A phenylalanine on a helix, set near a lysine and a proline-bearing loop, marked the site chosen on the target, a Chitinophaga protein of the alkyl hydroperoxide reductase/thiol-specific antioxidant/Mal allergen family. The binder was a helical miniprotein of 83 residues. Every structure and binding outcome here was predicted from a model, and none was measured.

Target sequence: MRVLFVALLLIGIFSCERQRPLPPGIGRKMPDFKIQLLDTAVKINTASIPKGKPVVLFFFGPDCPYCQALTRELTKRMDELKDTRFYFVTVADFKEIQMYDTLFKLDKFQNVTIGKDVDGFFFSYYKAPGFPYLAVYNKKKEFREIIIGGINVDSLKKVIRS

Starting binder: DLEEFYEELERYGDDVDLEGYDPDAFRRHKNTFADYLFELMRTGALRDFFEDDPDEMREFIRQLRENNPDLFRELLRQYRRRR

Modelled complex:
């Protein structure tokens, strides 16, 4: 009952109440971390991602049904998203990553990179509460938004353009 | 620490009923997120994860309940069975 009284007070205040943002804050630079690519010892650093196009870091689990559904929708409509760089990043084992890559044929898309978060940066920096978890950066590699639990392509395009 | 994490979990889950929750279904399916969180808890790394910031821990638990309710219920179940 005490929660109900507080909730009723917050209906009008919700749009004004300052919530603690999850890291990073809007406009913060993309953090530097390593992504180990499939079937190689090659690691890229997110610092090497060029400016000029929006970047979406998609943290996922290969077993996650919502992640699979989002990946399916992204790949079906990737022609509408060609000007966005997608990084599919997971803490799962490479065998599971390879199976996911094969299942969704991600190597067909020049703007998609898939790999392993070898340092557990997903948890240490983003403190994400689950998958799917998207961190959206603008073409200057500045933070714009966190998306948790999935998103349709039309809504994602609006976030990317904002 | 871990005990603080469970105490906050229980506080946020005070009104959560585990009726109808199937822990066997949860354990039968691979859950990469849960496995990673359980490893942090098992190794004692959870304190570093939150950097001794209780506001970070409370916000994580709030987000967990909202965005990962099956894992939240499993964690709550595990805590209540220990007691």
């Amino acid at each position: 009952m005490r929660v109900l009284f507080v909730a009723l007070l917050l209906i009008g205040i919700f749009s004004c109440e300052r919530q603690r943002p999850l890291p990073p804050g809007i406009g913060r630079k993309m953090p530097d971390f390593k992504i180990q690519l499939l079937d190689t010892a090659v690691k890229i650093n997110t610092a090497s991602i060029p400016k000029g196009k929006p970047v979406v870091l998609f943290f996922f689990g290969p077993d996650c049904p919502y992640c699979q559904a989002l990946t399916r929708e992204l790949t079906k409509r990737m022609d509408e998203l060609k000007d966005t760089r997608f990084y599919f990043v997971t803490v799962a084992d490479f065998k599971e990553i390879q199976m996911y890559d094969t299942l969704f044929k991600l190597d067909k898309f020049q703007n998609v990179t898939i790999g392993k978060d070898v340092d557990g940066f997903f948890f240490s920096y983003y403190k994400a509460p689950g998958f799917p978890y998207l961190a959206v950066y603008n073409k200057k590699k500045e933070f714009r938004e966190i998306i948790i639990g999935g998103i349709n392509v039309d809504s994602l395009k609006k976030v990317i353009r904002s | 620490d871990l005990e603080e994490f469970y105490e906050e979990l229980e506080r946020y889950g005070d009104d959560v009923d585990l009726e109808g929750y199937d822990p066997d279904a949860f354990r039968r399916h691979k859950n990469t997120f849960a496995d990673y969180l359980f490893e942090l808890m098992r190794t004692g790394a959870l304190r570093d994860f939150f950097e001794d910031d209780p506001d970070e821990m409370r916000e994580f638990i709030r987000q967990l309940r909202e965005n990962n309710p099956d894992l939240f219920r499993e964690l709550l179940r595990q805590y209540r069975r220990r007691r």

At the outset, the binder's Y36, L40 and F49 gathered around that phenylalanine, target F123. Binder F33 lay against target F122 and the loop from A128 to F131, while binder T32 hydrogen-bonded to target D63. Each mutant was made from, and compared with, the best design so far, called the template.

## Mutant 1

Introducing N31I, F33M and F49V into the binder greatly decreased its predicted affinity. In the template, F33 had rested on the target's A128–F131 loop, F49 had met target F123 and K127, and N31 had grazed target D63. The mutant could not be placed reliably, perhaps because two interface rings were removed at once.

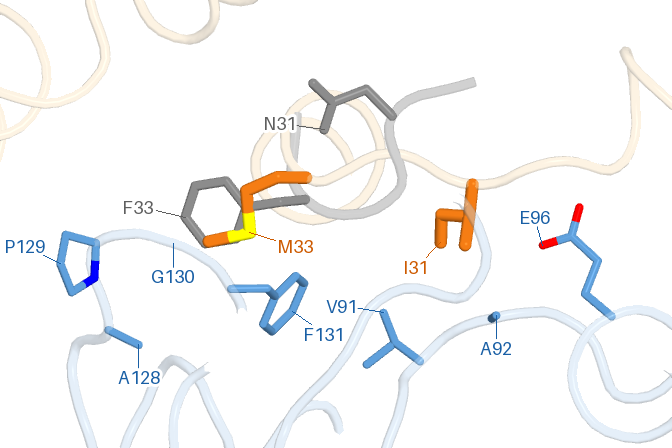
F33M and N31I, with old side chains in gray, new ones in orange, and target residues including V91, E96 and A128–F131 in blue. Each close-up shows one of several predicted models, with close polar atoms joined by dashes; the text goes by what most predictions agree on, which may be fewer bonds.

## Mutant 2

For L37F, F49Y and D53P, the predicted verdict was a severely impaired binder. Only F49 had made substantial contact, with target F123 and K127. No dependable complex emerged, so crowding near F123 could not be distinguished from the effect of a proline in a binder loop.

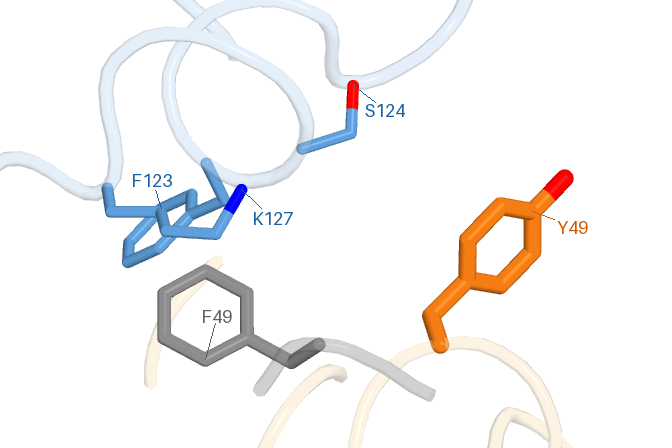
F49Y, overlaid on the template's pose beside target F123, S124 and K127.

## Mutant 3

Under K30R and F49E, the modelled interface became stronger. Arginine preserved the lysine's contact with target D63 and its salt bridge to E96. Glutamate still lay against target F123 and K127, but also reached S124 and formed a salt bridge with K127, while binder F50 settled onto F123. The new charge pair plausibly helped, although neither change was tested alone. This mutant became the template.

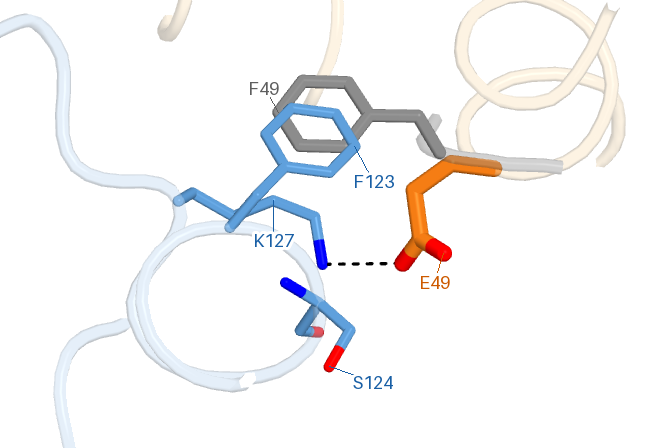
F49E with target F123, S124 and K127.

## Mutant 4

Introducing N31S, E59N and F60D sharply lowered the expected affinity. F60 had covered target F123 and K127, E59 had touched target R20, and N31 had been marginal. No convincing binding mode remained, possibly because aspartate put a charge where a ring had shielded nonpolar surface.

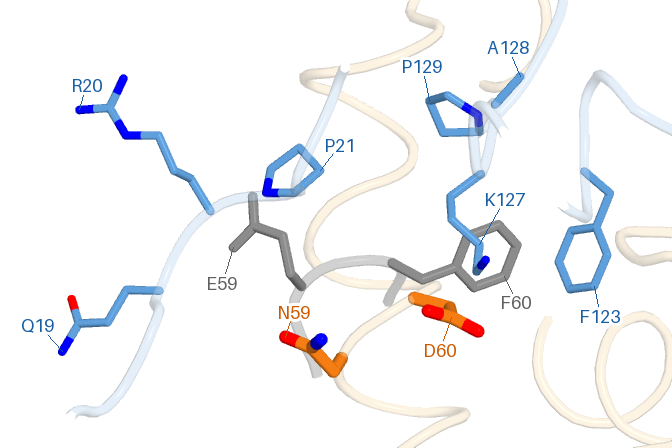
F60D and E59N on the template's pose, near target R20, F123, K127 and P129.

## Mutant 5

The R27Q, F33I and Q78R mutant was predicted to be a much poorer binder, and its position on the target was uncertain. Neither R27 nor Q78 had made lasting contact. Suspicion therefore fell on F33I, which replaced a flat ring against the target's A128–F131 loop with a shorter, branched group, though indirect effects of the other changes remained possible.

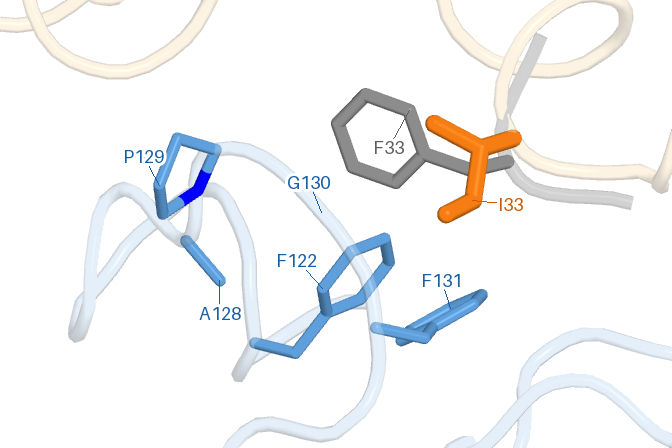
F33I on the template's pose, with target F122 and A128–F131.

## Mutant 6

Under F33I, E49N and L64Y, the computed interface became far weaker, with no reliable arrangement. L64 had only brushed target P129. The other two changes removed the ring beside that proline and the charge paired with target K127, and either loss could have mattered.

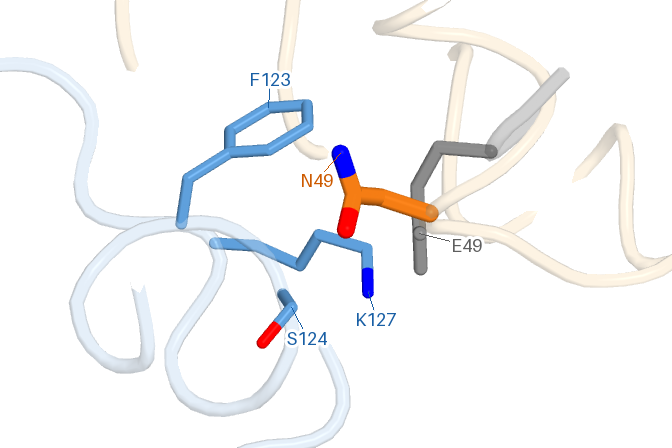
E49N, superimposed on the template's pose near target F123, S124 and K127.

## Mutant 7

Introducing T32W, E59Y and F60I cut the predicted affinity steeply and left no credible complex. T32 had nestled among target G61, P62, A92 and F131 while hydrogen-bonding to D63. Tryptophan lacked the hydroxyl and was probably too large for that space. The residues facing target R20 (binder E59) and F123 (binder F60) changed too, so the cause was not isolated.

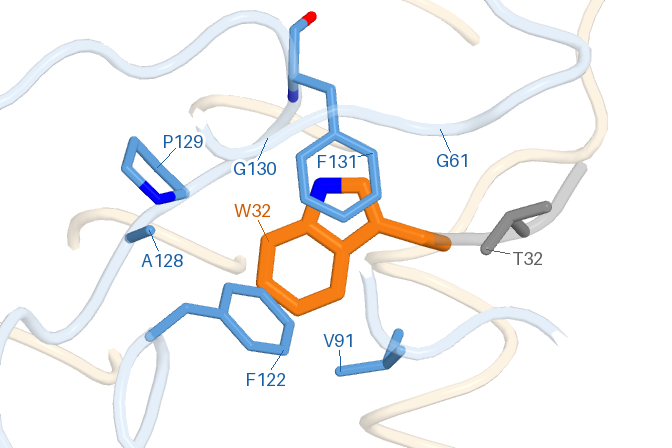
T32W on the template's pose, with target G61, V91, F122 and A128–F131.

## Mutant 8

For L40D and R62T, the model's verdict was a greatly impaired binder with no settled position. L40 had leaned on target F123, whereas R62 had scarcely reached target Q19. The likelier cause was the aspartate, since a carboxylate is costly to strip of water against a phenyl ring.

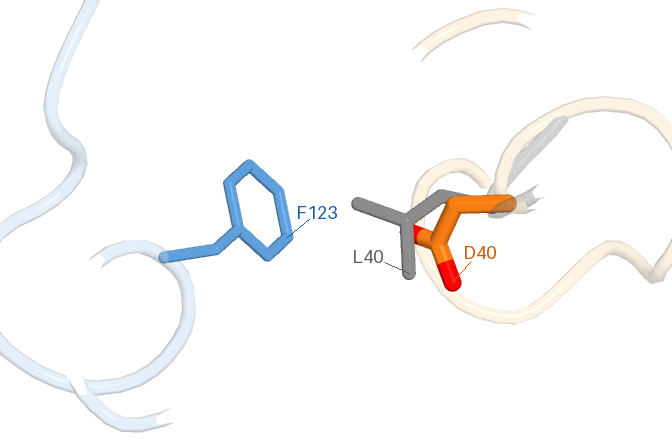
L40D, overlaid on the template's pose beside target F123.

## Mutant 9

Under Y36M, L40V and E49W, the predicted interface became weaker. M36 still met target V91, F122 and F123, and V40 still met F123. W49 lay against target F123 and K127, but lacked the salt bridge and the contact with S124. Binder L37 gained contact with F123, while F50 lost it and F33 parted from target F122. Nonpolar contact apparently did not make up for the missing charge pair and altered fit.

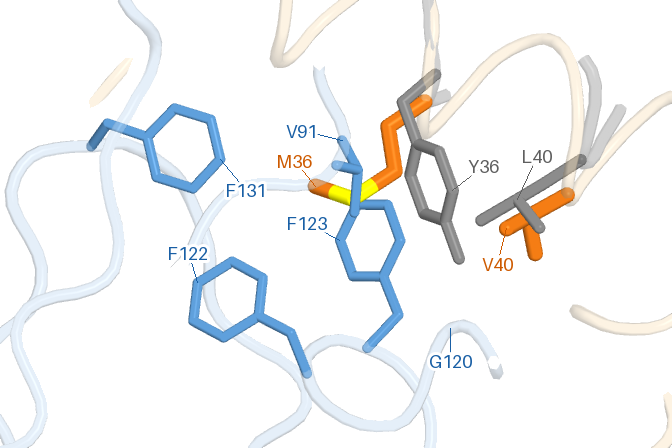
Y36M and L40V with target V91, G120, F122, F123 and F131.

## Mutant 10

Introducing Y36F and F60M greatly reduced the computed affinity, and the binder could not be located with confidence. Y36 had spanned target V91, F122 and F123, and F60 had met target F123 and K127. Both replacements were hydrophobic, and no hydrogen bond had been seen from the tyrosine to the target, so the contacts did not readily explain so large a loss.

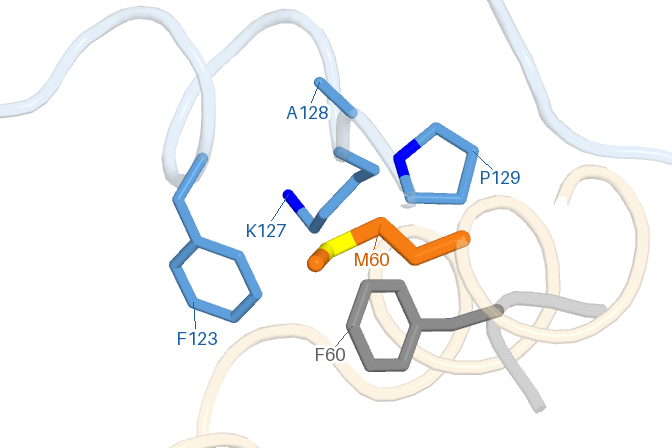
F60M on the template's pose, near target F123 and K127–P129.

## Mutant 11

The F33E, E49L and F60I mutant was predicted to bind far less well, with no trustworthy geometry. It put a charge where F33 had faced the target's nonpolar loop, removed the charge facing target K127, and took a ring away from target F123. Each change seemed poorly matched to the surface opposite.

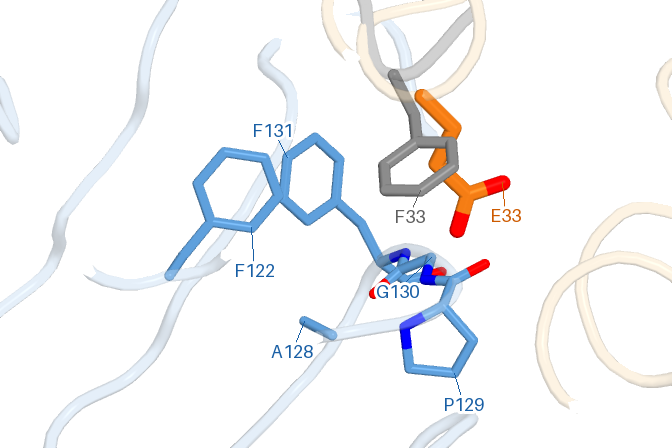
F33E, superimposed on the template's pose beside target F122 and A128–F131.

## Mutant 12

Under T32R, F60T and N67I, the modelled interface became much weaker, and the binder sat differently. Position 32 exchanged hydrogen bonds with target D63 for salt bridges with D93 and E96. Position 60 left target F123 and K127 to hydrogen-bond with D119, and position 67 moved from target P129 and I148 to F123. The new polar pairs apparently could not replace the original fit.

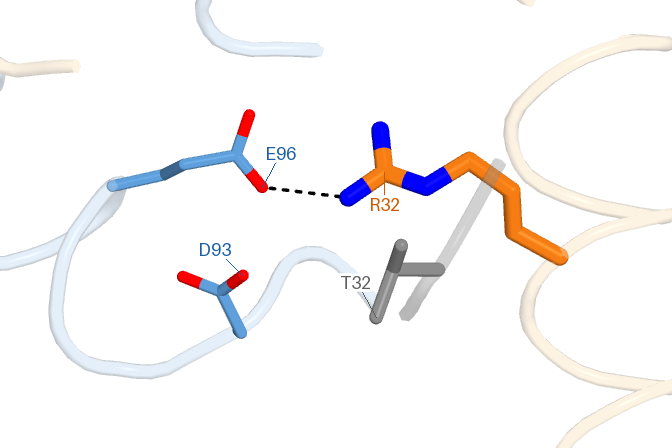
T32R with target D93 and E96, the old binder overlaid on the new pose.

## Mutant 13

Introducing T32N, F60V and Q63F decreased the predicted affinity. These positions had faced target D63, F123 and P129, respectively, but the binder now occupied another surface. N32 hydrogen-bonded to target R85, T113 and the backbone of Q110 and N111. V60 touched target V42, and F63 met target L37, T40 and V42. These contacts reflected relocation and said little about how the new side chains would fit the original site.

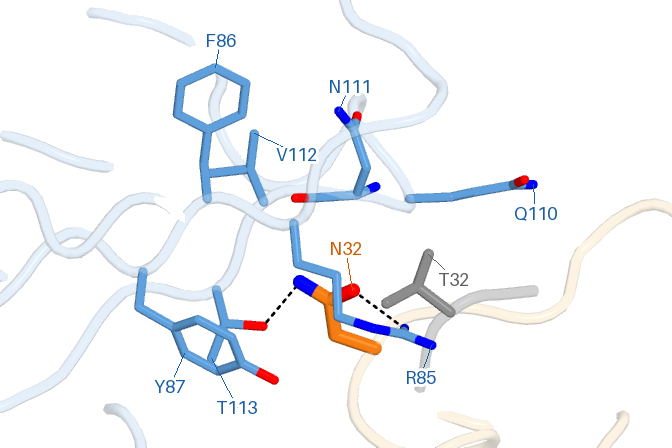
T32N with target R85–Y87 and Q110–T113, the old binder overlaid on the new pose.

## Mutant 14

For F33T and F60M, the computed verdict was a badly impaired binder without a dependable placement. One ring had lain on the target's A128–F131 loop, the other on target F123 and K127. Small threonine and flexible methionine probably could not reproduce those broad, flat surfaces.

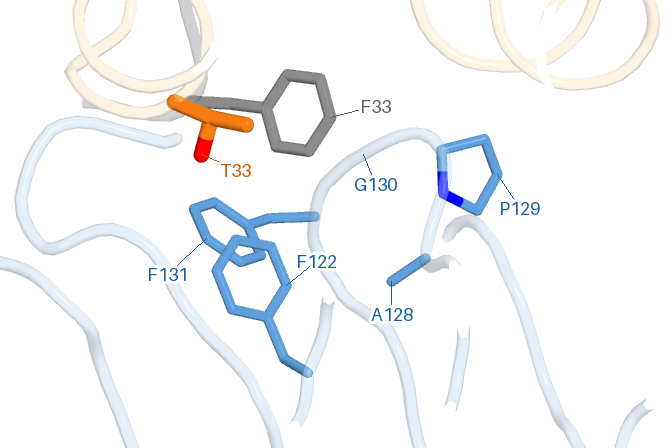
F33T on the template's pose, with target F122 and A128–F131.

## Mutant 15

Under R30L, F33I and E56Q, the predicted interface became far weaker and its geometry uncertain. Leucine could not maintain the salt bridge from R30 to target E96, while E56 had only skimmed target L22 and K127. F33I had now accompanied a large loss in three different combinations, strengthening the inference that the target loop favored a ring.

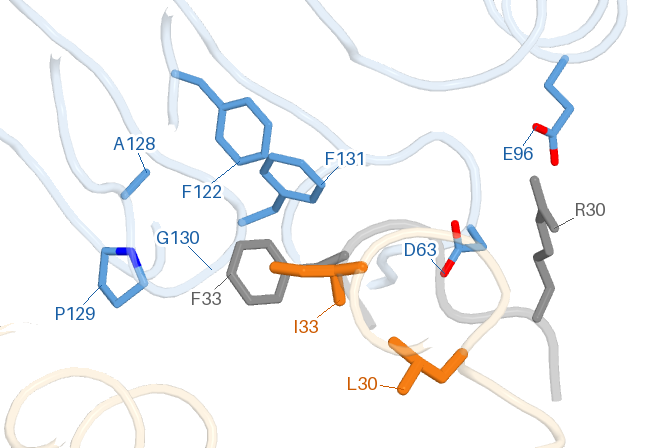
F33I and R30L on the template's pose, near target D63, E96, F122 and A128–F131.

## Mutant 16

Introducing F33Y, D48N and N67E greatly increased the predicted affinity. Y33 retained the phenylalanine's contacts with target F122 and A128–F131 and added a hydrogen bond to the backbone of A128. E67 met target P129 and I148 as asparagine had, and position 48 still made no lasting contact.

Elsewhere, binder L37 reached target F123, and T32 lost touch with target F131. E49 gained a hydrogen bond to target S124 and kept its salt bridge to K127, though it no longer packed against that lysine. Tyrosine, combining a ring with a polar tip, offered the simplest explanation, but its share of the gain was not isolated. This mutant became the template.

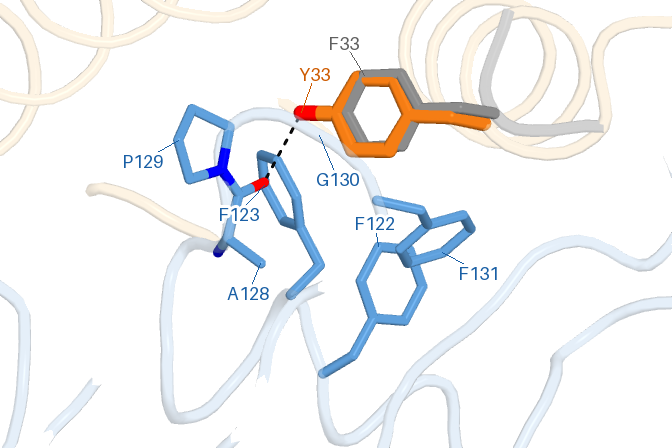
F33Y with target F122, F123 and A128–F131.

## Mutant 17

For T32A, E49R and E59Y, the prediction was a much poorer binder with no reliable placement. E59 had made no steady contact in this template. Alanine removed the hydroxyl that had bonded to target D63, and arginine reversed the charge that had served target S124 and K127, probably turning attraction to the lysine into repulsion.

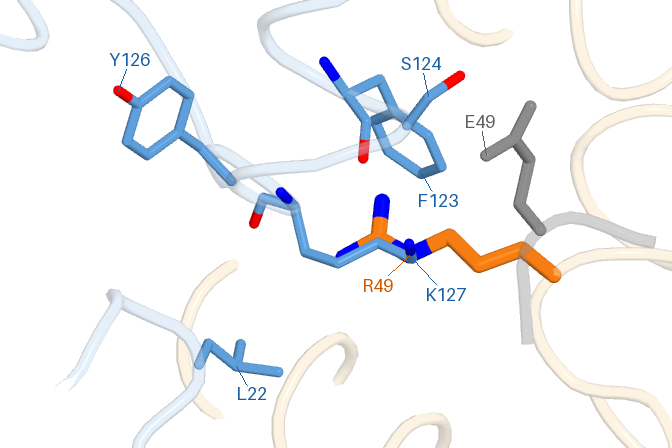
E49R on the template's pose, beside target F123, S124, Y126 and K127.

## The resulting design

The best design overall was mutant 16, which carried K30R, F33Y, D48N, F49E and N67E and was predicted to bind far better than the starting binder.

Final binder: DLEEFYEELERYGDDVDLEGYDPDAFRRHRNTYADYLFELMRTGALRNEFEDDPDEMREFIRQLREENPDLFRELLRQYRRRR

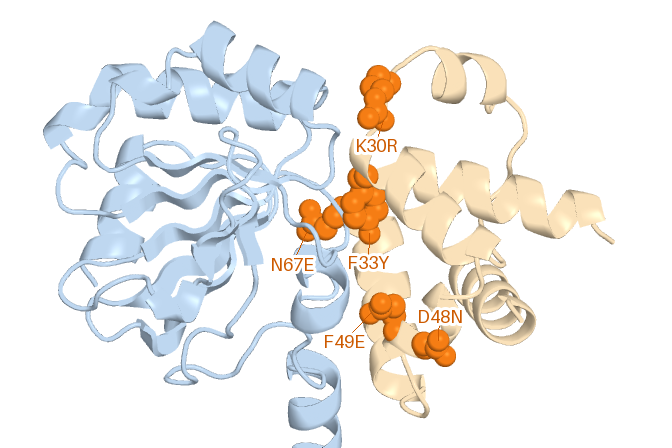
The final complex, with the target in pale blue, the binder in pale orange, and side chains that differ from the start as orange spheres.

## What the target favored

The predictions favored a hydrophobic center with matched polar groups at its edge, although changes always came in groups and each preference was therefore an inference. Binder position 33 called for an aromatic ring against the target's A128–F131 loop, preferably a tyrosine able to bond to the backbone. Binder Y36 covered target V91 and F122, while L37, L40, L46, F50 and F60 enclosed target F123.

At the edge, the models favored a small hydroxyl-bearing threonine at binder position 32 for target D63, a positive side chain at 30 for target E96, and glutamate at 49 for target S124 and K127. Binder E56 also paired with that lysine, and Q63, E67 and N68 lined target P129.

The changes to avoid were those that accompanied predicted losses: removing the ring at binder position 33 or 60, replacing T32 or Y36, placing a carboxylate at 33, 40 or 60, and giving up the charge at 30 or 49.